# Binder design against a Bacillota methylated-DNA--protein-cysteine methyltransferase

Target sequence: MIEYAFYDFEFGILEIGYTNTAVVLLKPVEKIDADNKPSALSDLAFEQVCEYLKGHRKTFDFPYELHGTDFQKKVWDALRRIPYGETRTYKEIAGAVGNPKASRAVGMANNKNPLIIVVPCHRVIGANGNLVGYAGGLDMKKALLELERKEVW

Starting minibinder: QEILEDEVLELIQLMVDDDVSDEEAFEELREYLKANGITDEEELERLMKKYFKKFLEKKAKRKAKKKKKR

Predicted structure:
């Protein structure tokens, strides 16, 4: 059973979906369309997101689970290995997951990321540096990259 | 599997939109199925027959639309 909590944040409304044991969804939404049920777990997750957005947190330690196809999970695992302040191309991620010609499928998986920020899909860019595709929208992607660039130099 | 089918159909559409060659599309689709745990050759061949046919059909429809616009 998944419960949902909703929080105002810099980019609108953040929806957090969670189970008894783990966060399973973290994404921006345009409106609240489910019962709002904050919990200790969802509050903790939101607190850590806020710390990250202020530039005070680089890693997350609340419990979460990633659910998807085998390929999606491989991509999301590779995304989690991109260090704060760094970027990778879609082609580089395809190579990292053992399927070097799968840039297109990597882009699909990147856009289906269930936990934005925590799984850093904003750190994947086009070969020429273009911002292409992002689960939270291109404005948010640009802002997150700028935040991380400022904190690393 | 219903989740995987939606993802396969999306990949097919992207390959059609990008004018991917038949040979490249076949290889990319086959590798995508294998990456999602379809490793039995008989099952893989069955799914490839189904999904590569859909790619060819969508590609043909796209080419027909392009000819009409000329």
């Amino acid at each position: 059973m998944i419960e949902y909590a909703f929080y105002d944040f810099e980019f609108g409304i953040l929806e957090i979906g969670y189970t008894n044991t783990a966060v399973v969804l973290l994404k921006p939404v345009e409106k609240i369309d489910a019962d709002n049920k904050p919990s200790a777990l969802s509050d903790l997750a939101f607190e850590q997101v806020c710390e990250y957005l202020k530039g005070h947190r680089k890693t997350f330690d609340f419990p979460y689970e990633l659910h998807g196809t085998d390929f999606q999970k491989k991509v999301w695992d590779a995304l989690r290995r991109i260090p704060y302040g760094e970027t990778r191309t879609y082609k580089e991620i395809a190579g990292a997951v053992g399927n070097p010609k799968a840039s297109r499928a990597v882009g699909m998986a990147n856009n289906k990321n269930p936990l934005i920020i925590v799984v850093p899909c904003h750190r994947v860019i086009g070969a020429n540096g273009n911002l292409v595709g992002y689960a939270g929208g291109l404005d948010m992607k640009k802002a997150l990259l700028e935040l991380e660039r400022k904190e690393v130099w | 599997q219903e989740i995987l089918e939606d993802e396969v159909l999306e990949l097919i559409q992207l390959m059609v939109d990008d004018d991917v060659s038949d040979e490249e599309a076949f290889e990319e689709l086959r590798e995508y199925l294998k990456a999602n745990g379809i490793t039995d050759e008989e099952e893989l061949e069955r799914l490839m027959k189904k999904y590569f046919k859909k790619f060819l059909e969508k590609k043909a429809k796209r080419k027909a639309k392009k000819k009409k616009k000329r």

All structures and binding outcomes here are computed predictions, and none has been measured.

## Step 1: N36P

In the starting design, our first template, binder N36 on helix 2 hydrogen-bonds to target T69 and the backbone of D70 and F71, and rests against F71. What happens with proline there?

The variant is far inferior by the score, and no reliable pose emerges. Proline lacks the side-chain amide that makes those bonds, and it may also distort the helix.

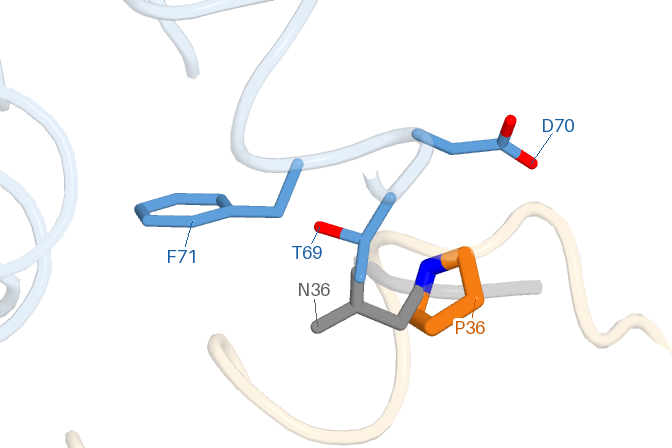
N36P near target T69, D70 and F71, with the old side chain gray, the new one orange and target residues blue. Throughout, dashed lines are the polar contacts of just the one model drawn; some don't hold up in repeat predictions, and the text doesn't count them.

## Step 2: E31W

Binder E31, on helix 2, only grazes target N99. How does tryptophan compare?

By the score it is superior, and it becomes part of the template. W31 lies against target F71, G98, N99 and A102. Its broad ring probably covers a surface that glutamate left largely unused.

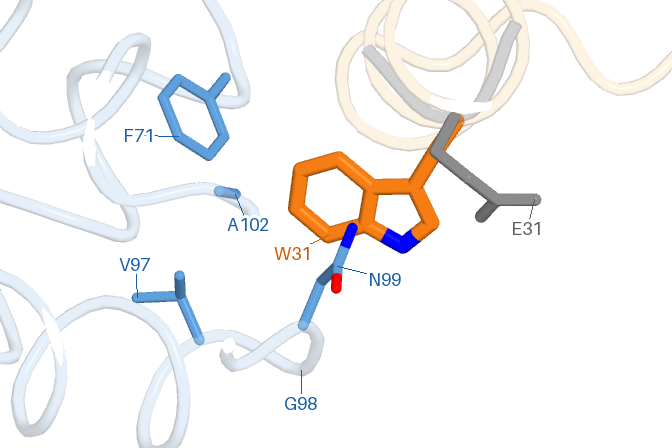
E31W with target F71, V97, G98, N99 and A102.

## Step 3: M15D

On helix 1, binder M15 leans on target R104. What does aspartate do here?

It proves far inferior by the score. The pose shifts, leaving D15 just brushing target V132. Binder L11 and L14 find new contacts, but E7 loses its salt bridge to target K112, and D18 and Y32 lose packing on target R104 and F71, respectively. A short, charged side chain may fit poorly here, even with an arginine nearby.

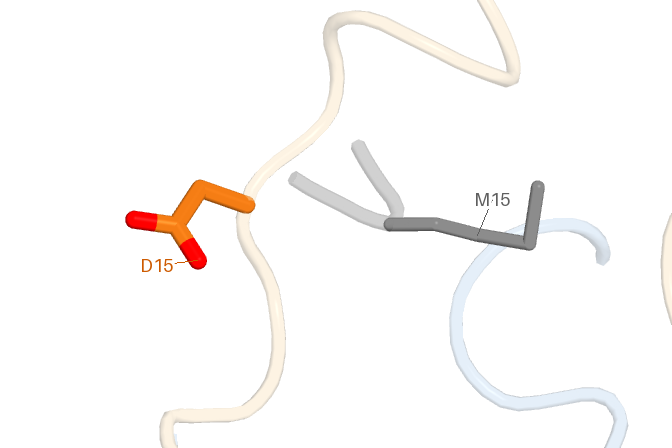
M15D, with the old binder overlaid on the new pose.

## Step 4: L4W

Binder L4, early in helix 1, scarcely reaches target T69. What comes of tryptophan?

The score is about level, so L4 stays. W4 does settle against T69, but this contact seems to add little.

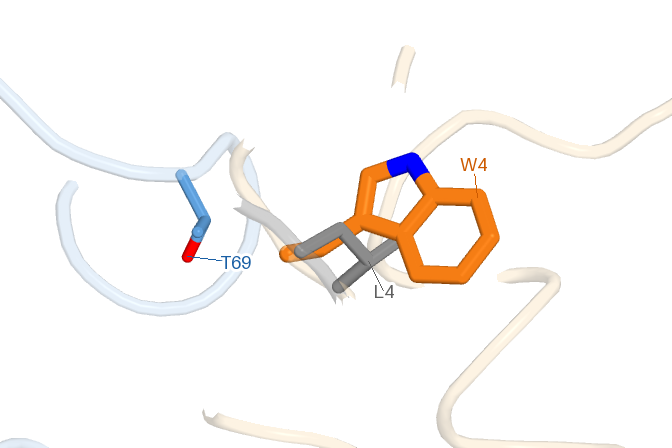
L4W beside target T69.

## Step 5: K61R

Binder K61, on helix 3, has no lasting contact with the target. Does arginine make a difference?

The two are comparable by the score, and the template keeps lysine. R61 also makes no lasting contact, so an exchange that preserves the charge probably matters little.

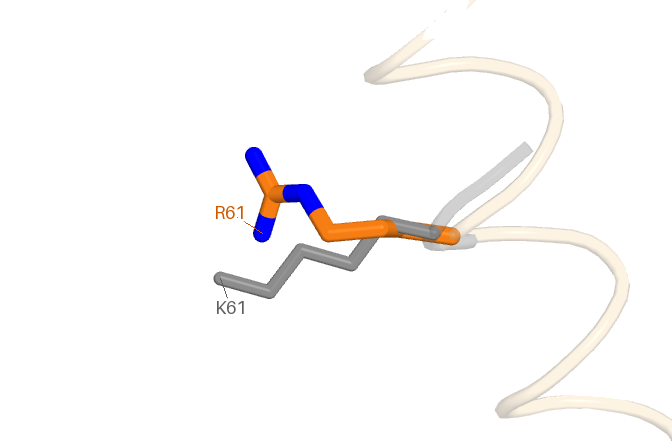
K61R, with no target residue close enough to draw.

## Step 6: L14I

Binder L14, on helix 1, sits against target R104 and M108. How does its isomer fare?

Isoleucine roughly ties by the score and is not adopted. It touches the same two residues, although binder L11 and M15 lose contact with R104. Similar size and hydrophobicity likely explain the tolerance.

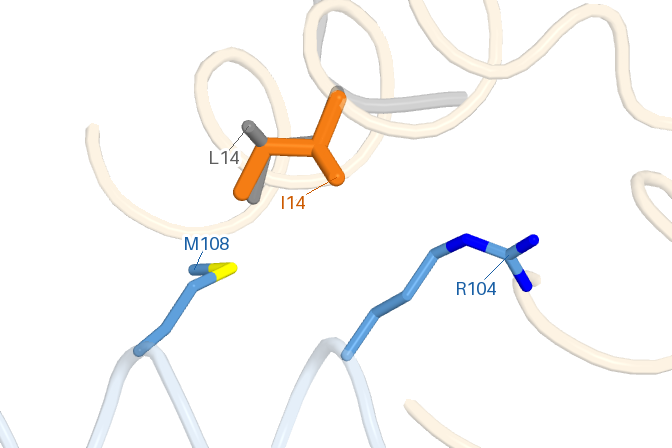
L14I with target R104 and M108.

## Step 7: E10Q

Binder E10, on helix 1, contacts target M108 and forms a salt bridge with K112. What if glutamine removes the charge?

The score hardly moves, and E10 remains. Q10 still meets M108 and now hydrogen-bonds to K112, suggesting that this charge is dispensable.

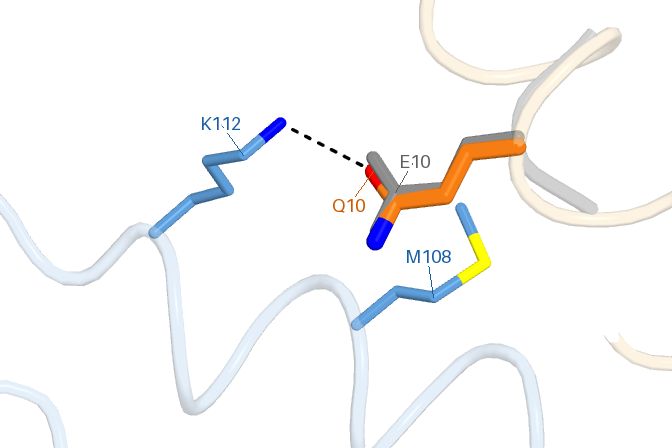
E10Q with target M108 and K112.

## Step 8: D18Y

Binder D18, on helix 1, both packs against target R104 and pairs with its charge. What follows from tyrosine?

The result is far inferior by the score, with no dependable placement of the binder. Losing the acid, adding a bulky ring, or both could be responsible.

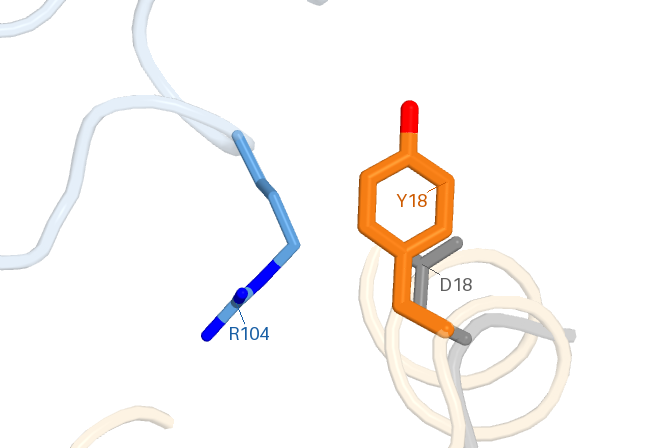
D18Y beside target R104.

## Step 9: L11K

Binder L11, on helix 1, nestles against target R104 and M108. How does lysine do?

By the score, lysine is far inferior, and the binder's position becomes uncertain. The change probably forces a positive charge into a hydrophobic contact, next to the already positive R104.

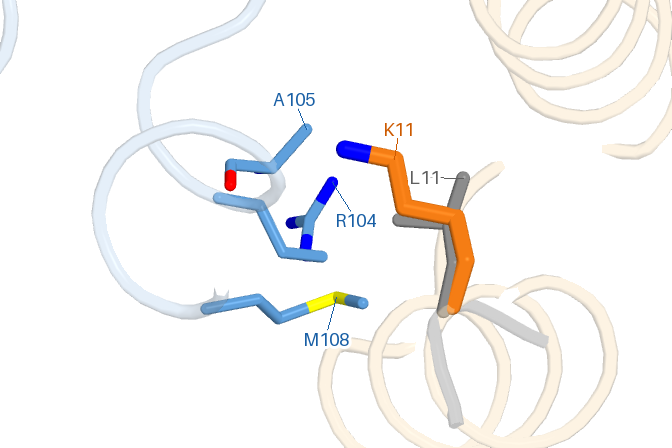
L11K overlaid on the earlier design's pose, with target R104, A105 and M108.

## Step 10: N36D

Binder N36 hydrogen-bonds to target T69 and the D70 and F71 backbone, and touches the F71 side of the site. What is the effect of turning its amide into an acid?

The variant is far inferior by the score. D36 shows the same contacts, so they do not explain the drop. A negative charge may be unwelcome near target D70, or costly to shield from water.

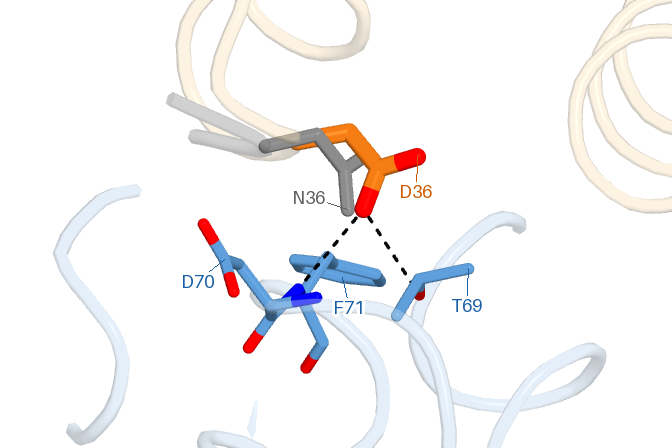
N36D with target T69, D70 and F71.

## Step 11: L4Y

Binder L4 has only a glancing contact with target T69. What about tyrosine?

The score rates it inferior. Y4 packs against T69 as tryptophan did, and the contacts leave their difference unexplained. Neither ring improves on leucine.

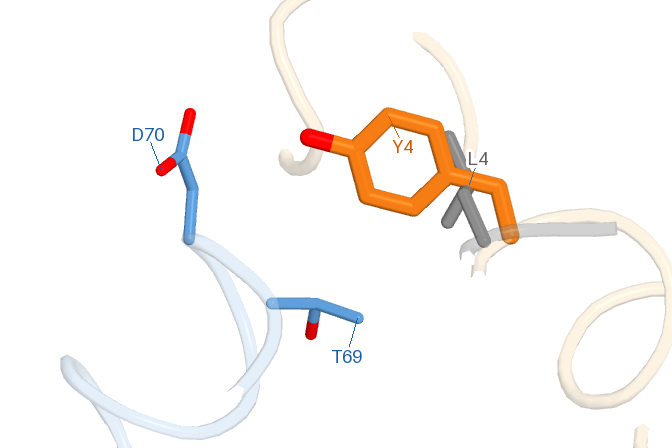
L4Y near target T69 and D70.

## Step 12: E7I

Binder E7, on helix 1, makes a salt bridge with target K112. How does isoleucine compare?

It comes out far inferior by the score. I7 touches target T69 instead, and packing on target F71 passes from binder N36 to A35. The lost charge pair is a likely cause, which would make this acid more important than E10.

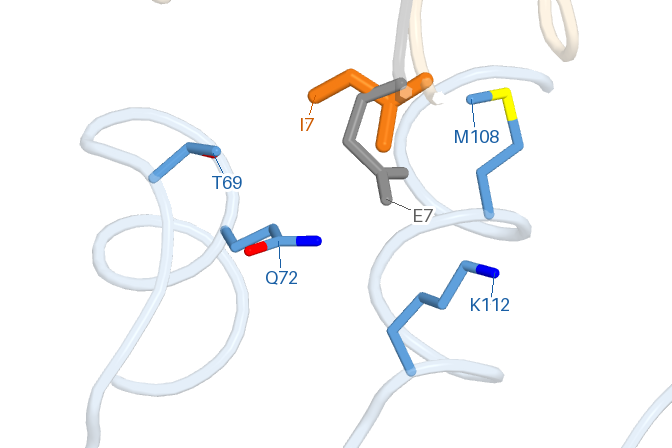
E7I with target T69, Q72, M108 and K112.

## Step 13: L11M

Binder L11 fits against target R104 and M108. What happens with methionine, another hydrophobic residue?

Methionine is inferior by the score. It keeps both contacts and adds target A105, while binder A35 gains target F71, so the contacts alone do not account for the result. Leucine's compact, branched shape may fit more snugly than a flexible chain.

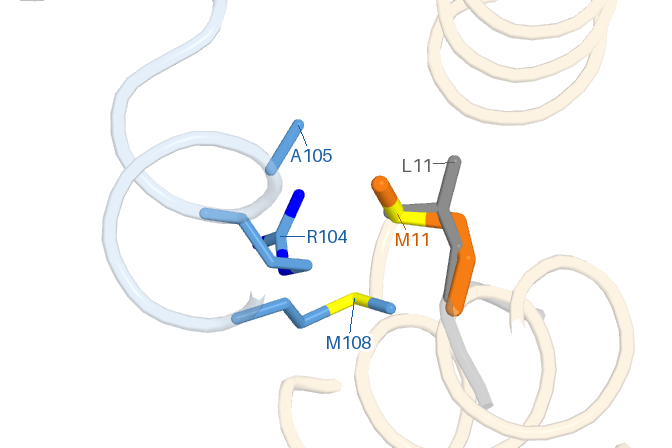
L11M with target R104, A105 and M108.

## Step 14: W31T

Binder W31 covers target F71, G98, N99 and A102. What does threonine do in its place?

The score marks it as far inferior. T31 retains only N99, and a new contact between binder A35 and target F71 does not compensate. Threonine seems too small to span this surface.

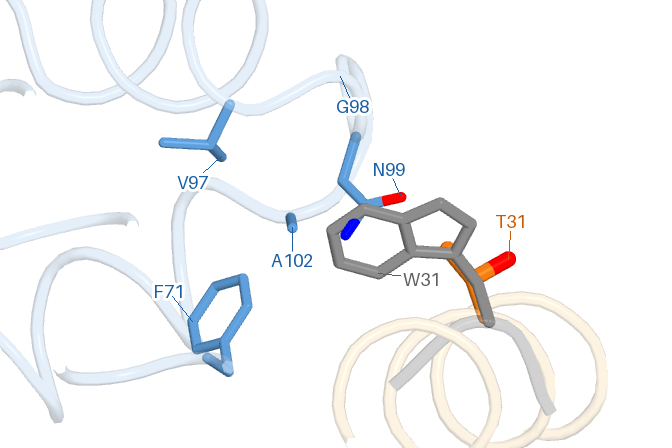
W31T with target F71, V97, G98, N99 and A102.

## Step 15: E10M

Binder E10 touches target M108 and pairs with K112. What if its side chain becomes the nonpolar methionine?

There is little difference by the score, and the template is unchanged. M10 keeps the M108 contact without any bond to K112. As with glutamine, a side chain that reaches M108 appears sufficient.

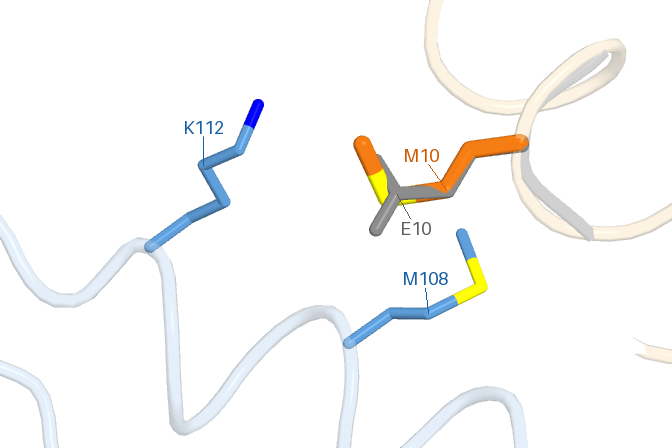
E10M with target M108 and K112.

## Step 16: W31F

Binder W31 spreads its double ring over target F71, G98, N99 and A102. How does a single ring fare?

Phenylalanine is inferior by the score, though less severely than threonine. It reaches the same residues, while binder E7, L11 and A35 gain packing and M15 loses target R104. Tryptophan's larger face probably covers the patch more fully.

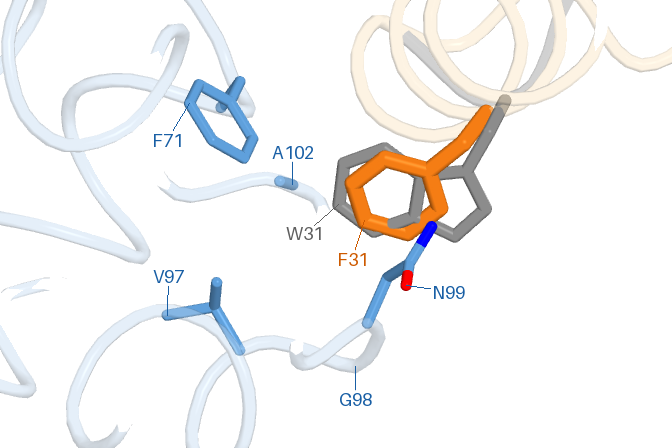
W31F with target F71, V97, G98, N99 and A102.

## Step 17: E28V

Binder E28, on helix 2, forms a salt bridge with target R104. What comes of valine?

This change is superior by the score and enters the template. V28 rests on target K101. Binder E7 now packs against target M108 and K112, and binder L11 reaches target A105, although M15 leaves R104. The smaller, nonpolar side chain may let the helices seat better, and R104 still has acidic partners in binder D18 and E24.

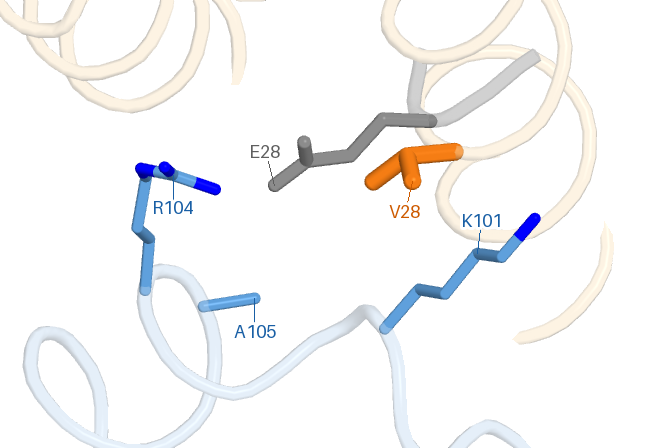
E28V with target K101, R104 and A105.

## Step 18: L14F

Binder L14 lies against target R104 and M108. How does phenylalanine do there?

Against the updated template, it is inferior by the score. F14 keeps both contacts, but binder E7 loses target M108 and binder L11 loses target R104. Binder E24 trades its R104 salt bridge for packing on target K101. The ring may crowd its neighbors more than isoleucine does.

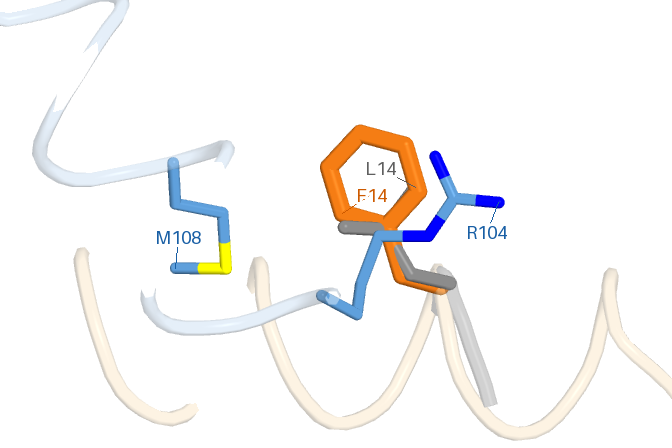
L14F with target R104 and M108.

## Step 19: A35L

Binder A35, on helix 2, only skims target D70, F71 and K74. What is the effect of leucine?

By the score, the variant is inferior, so alanine stays. L35 packs against F71 and K74, and binder E24 gains contact with target K101. These additions do not explain the decline, though the extra bulk may strain the fit.

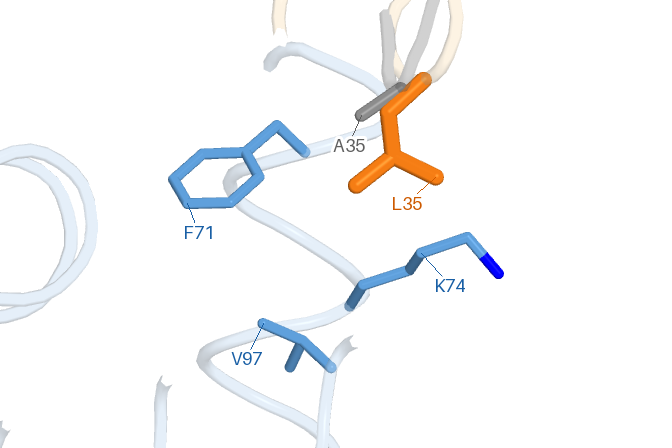
A35L with target F71, K74 and V97.

## The resulting design

The best design carries E31W and E28V. It is far superior to the start by the score, and its interface is predicted with confidence.

Final sequence: QEILEDEVLELIQLMVDDDVSDEEAFEVLRWYLKANGITDEEELERLMKKYFKKFLEKKAKRKAKKKKKR

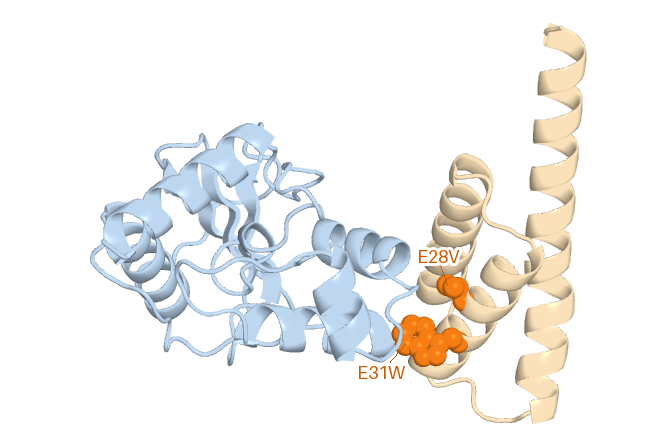
The final complex, with the target pale blue, the binder pale orange and side chains that differ from the start as orange spheres.

## What this target wants from a binder

On binder helix 2, the predictions favor tryptophan at 31, covering target F71, V97, G98, N99 and A102, beside Y32 on target F71 and A105. They favor the neutral amide of N36 for hydrogen bonds to target T69 and the F71 backbone, a small residue at 35, and valine over glutamate at 28, against target K101.

On helix 1, they favor leucine at 11 and leucine or isoleucine at 14, against target R104 and M108. The acids at binder 7 and 18, paired with target K112 and R104, appear worth keeping. Binder E24 and E27 also pair with target R104 and K101, but neither is tested by a change. Binder positions 10 and 61 tolerate the replacements tried.

The predictions disfavor lysine or methionine at binder position 11, aspartate at 15 or 36, proline at 36, and smaller side chains at 31. Extra bulk at 4, 14, 18 or 35 brings no predicted benefit and usually does harm, even when it adds contacts.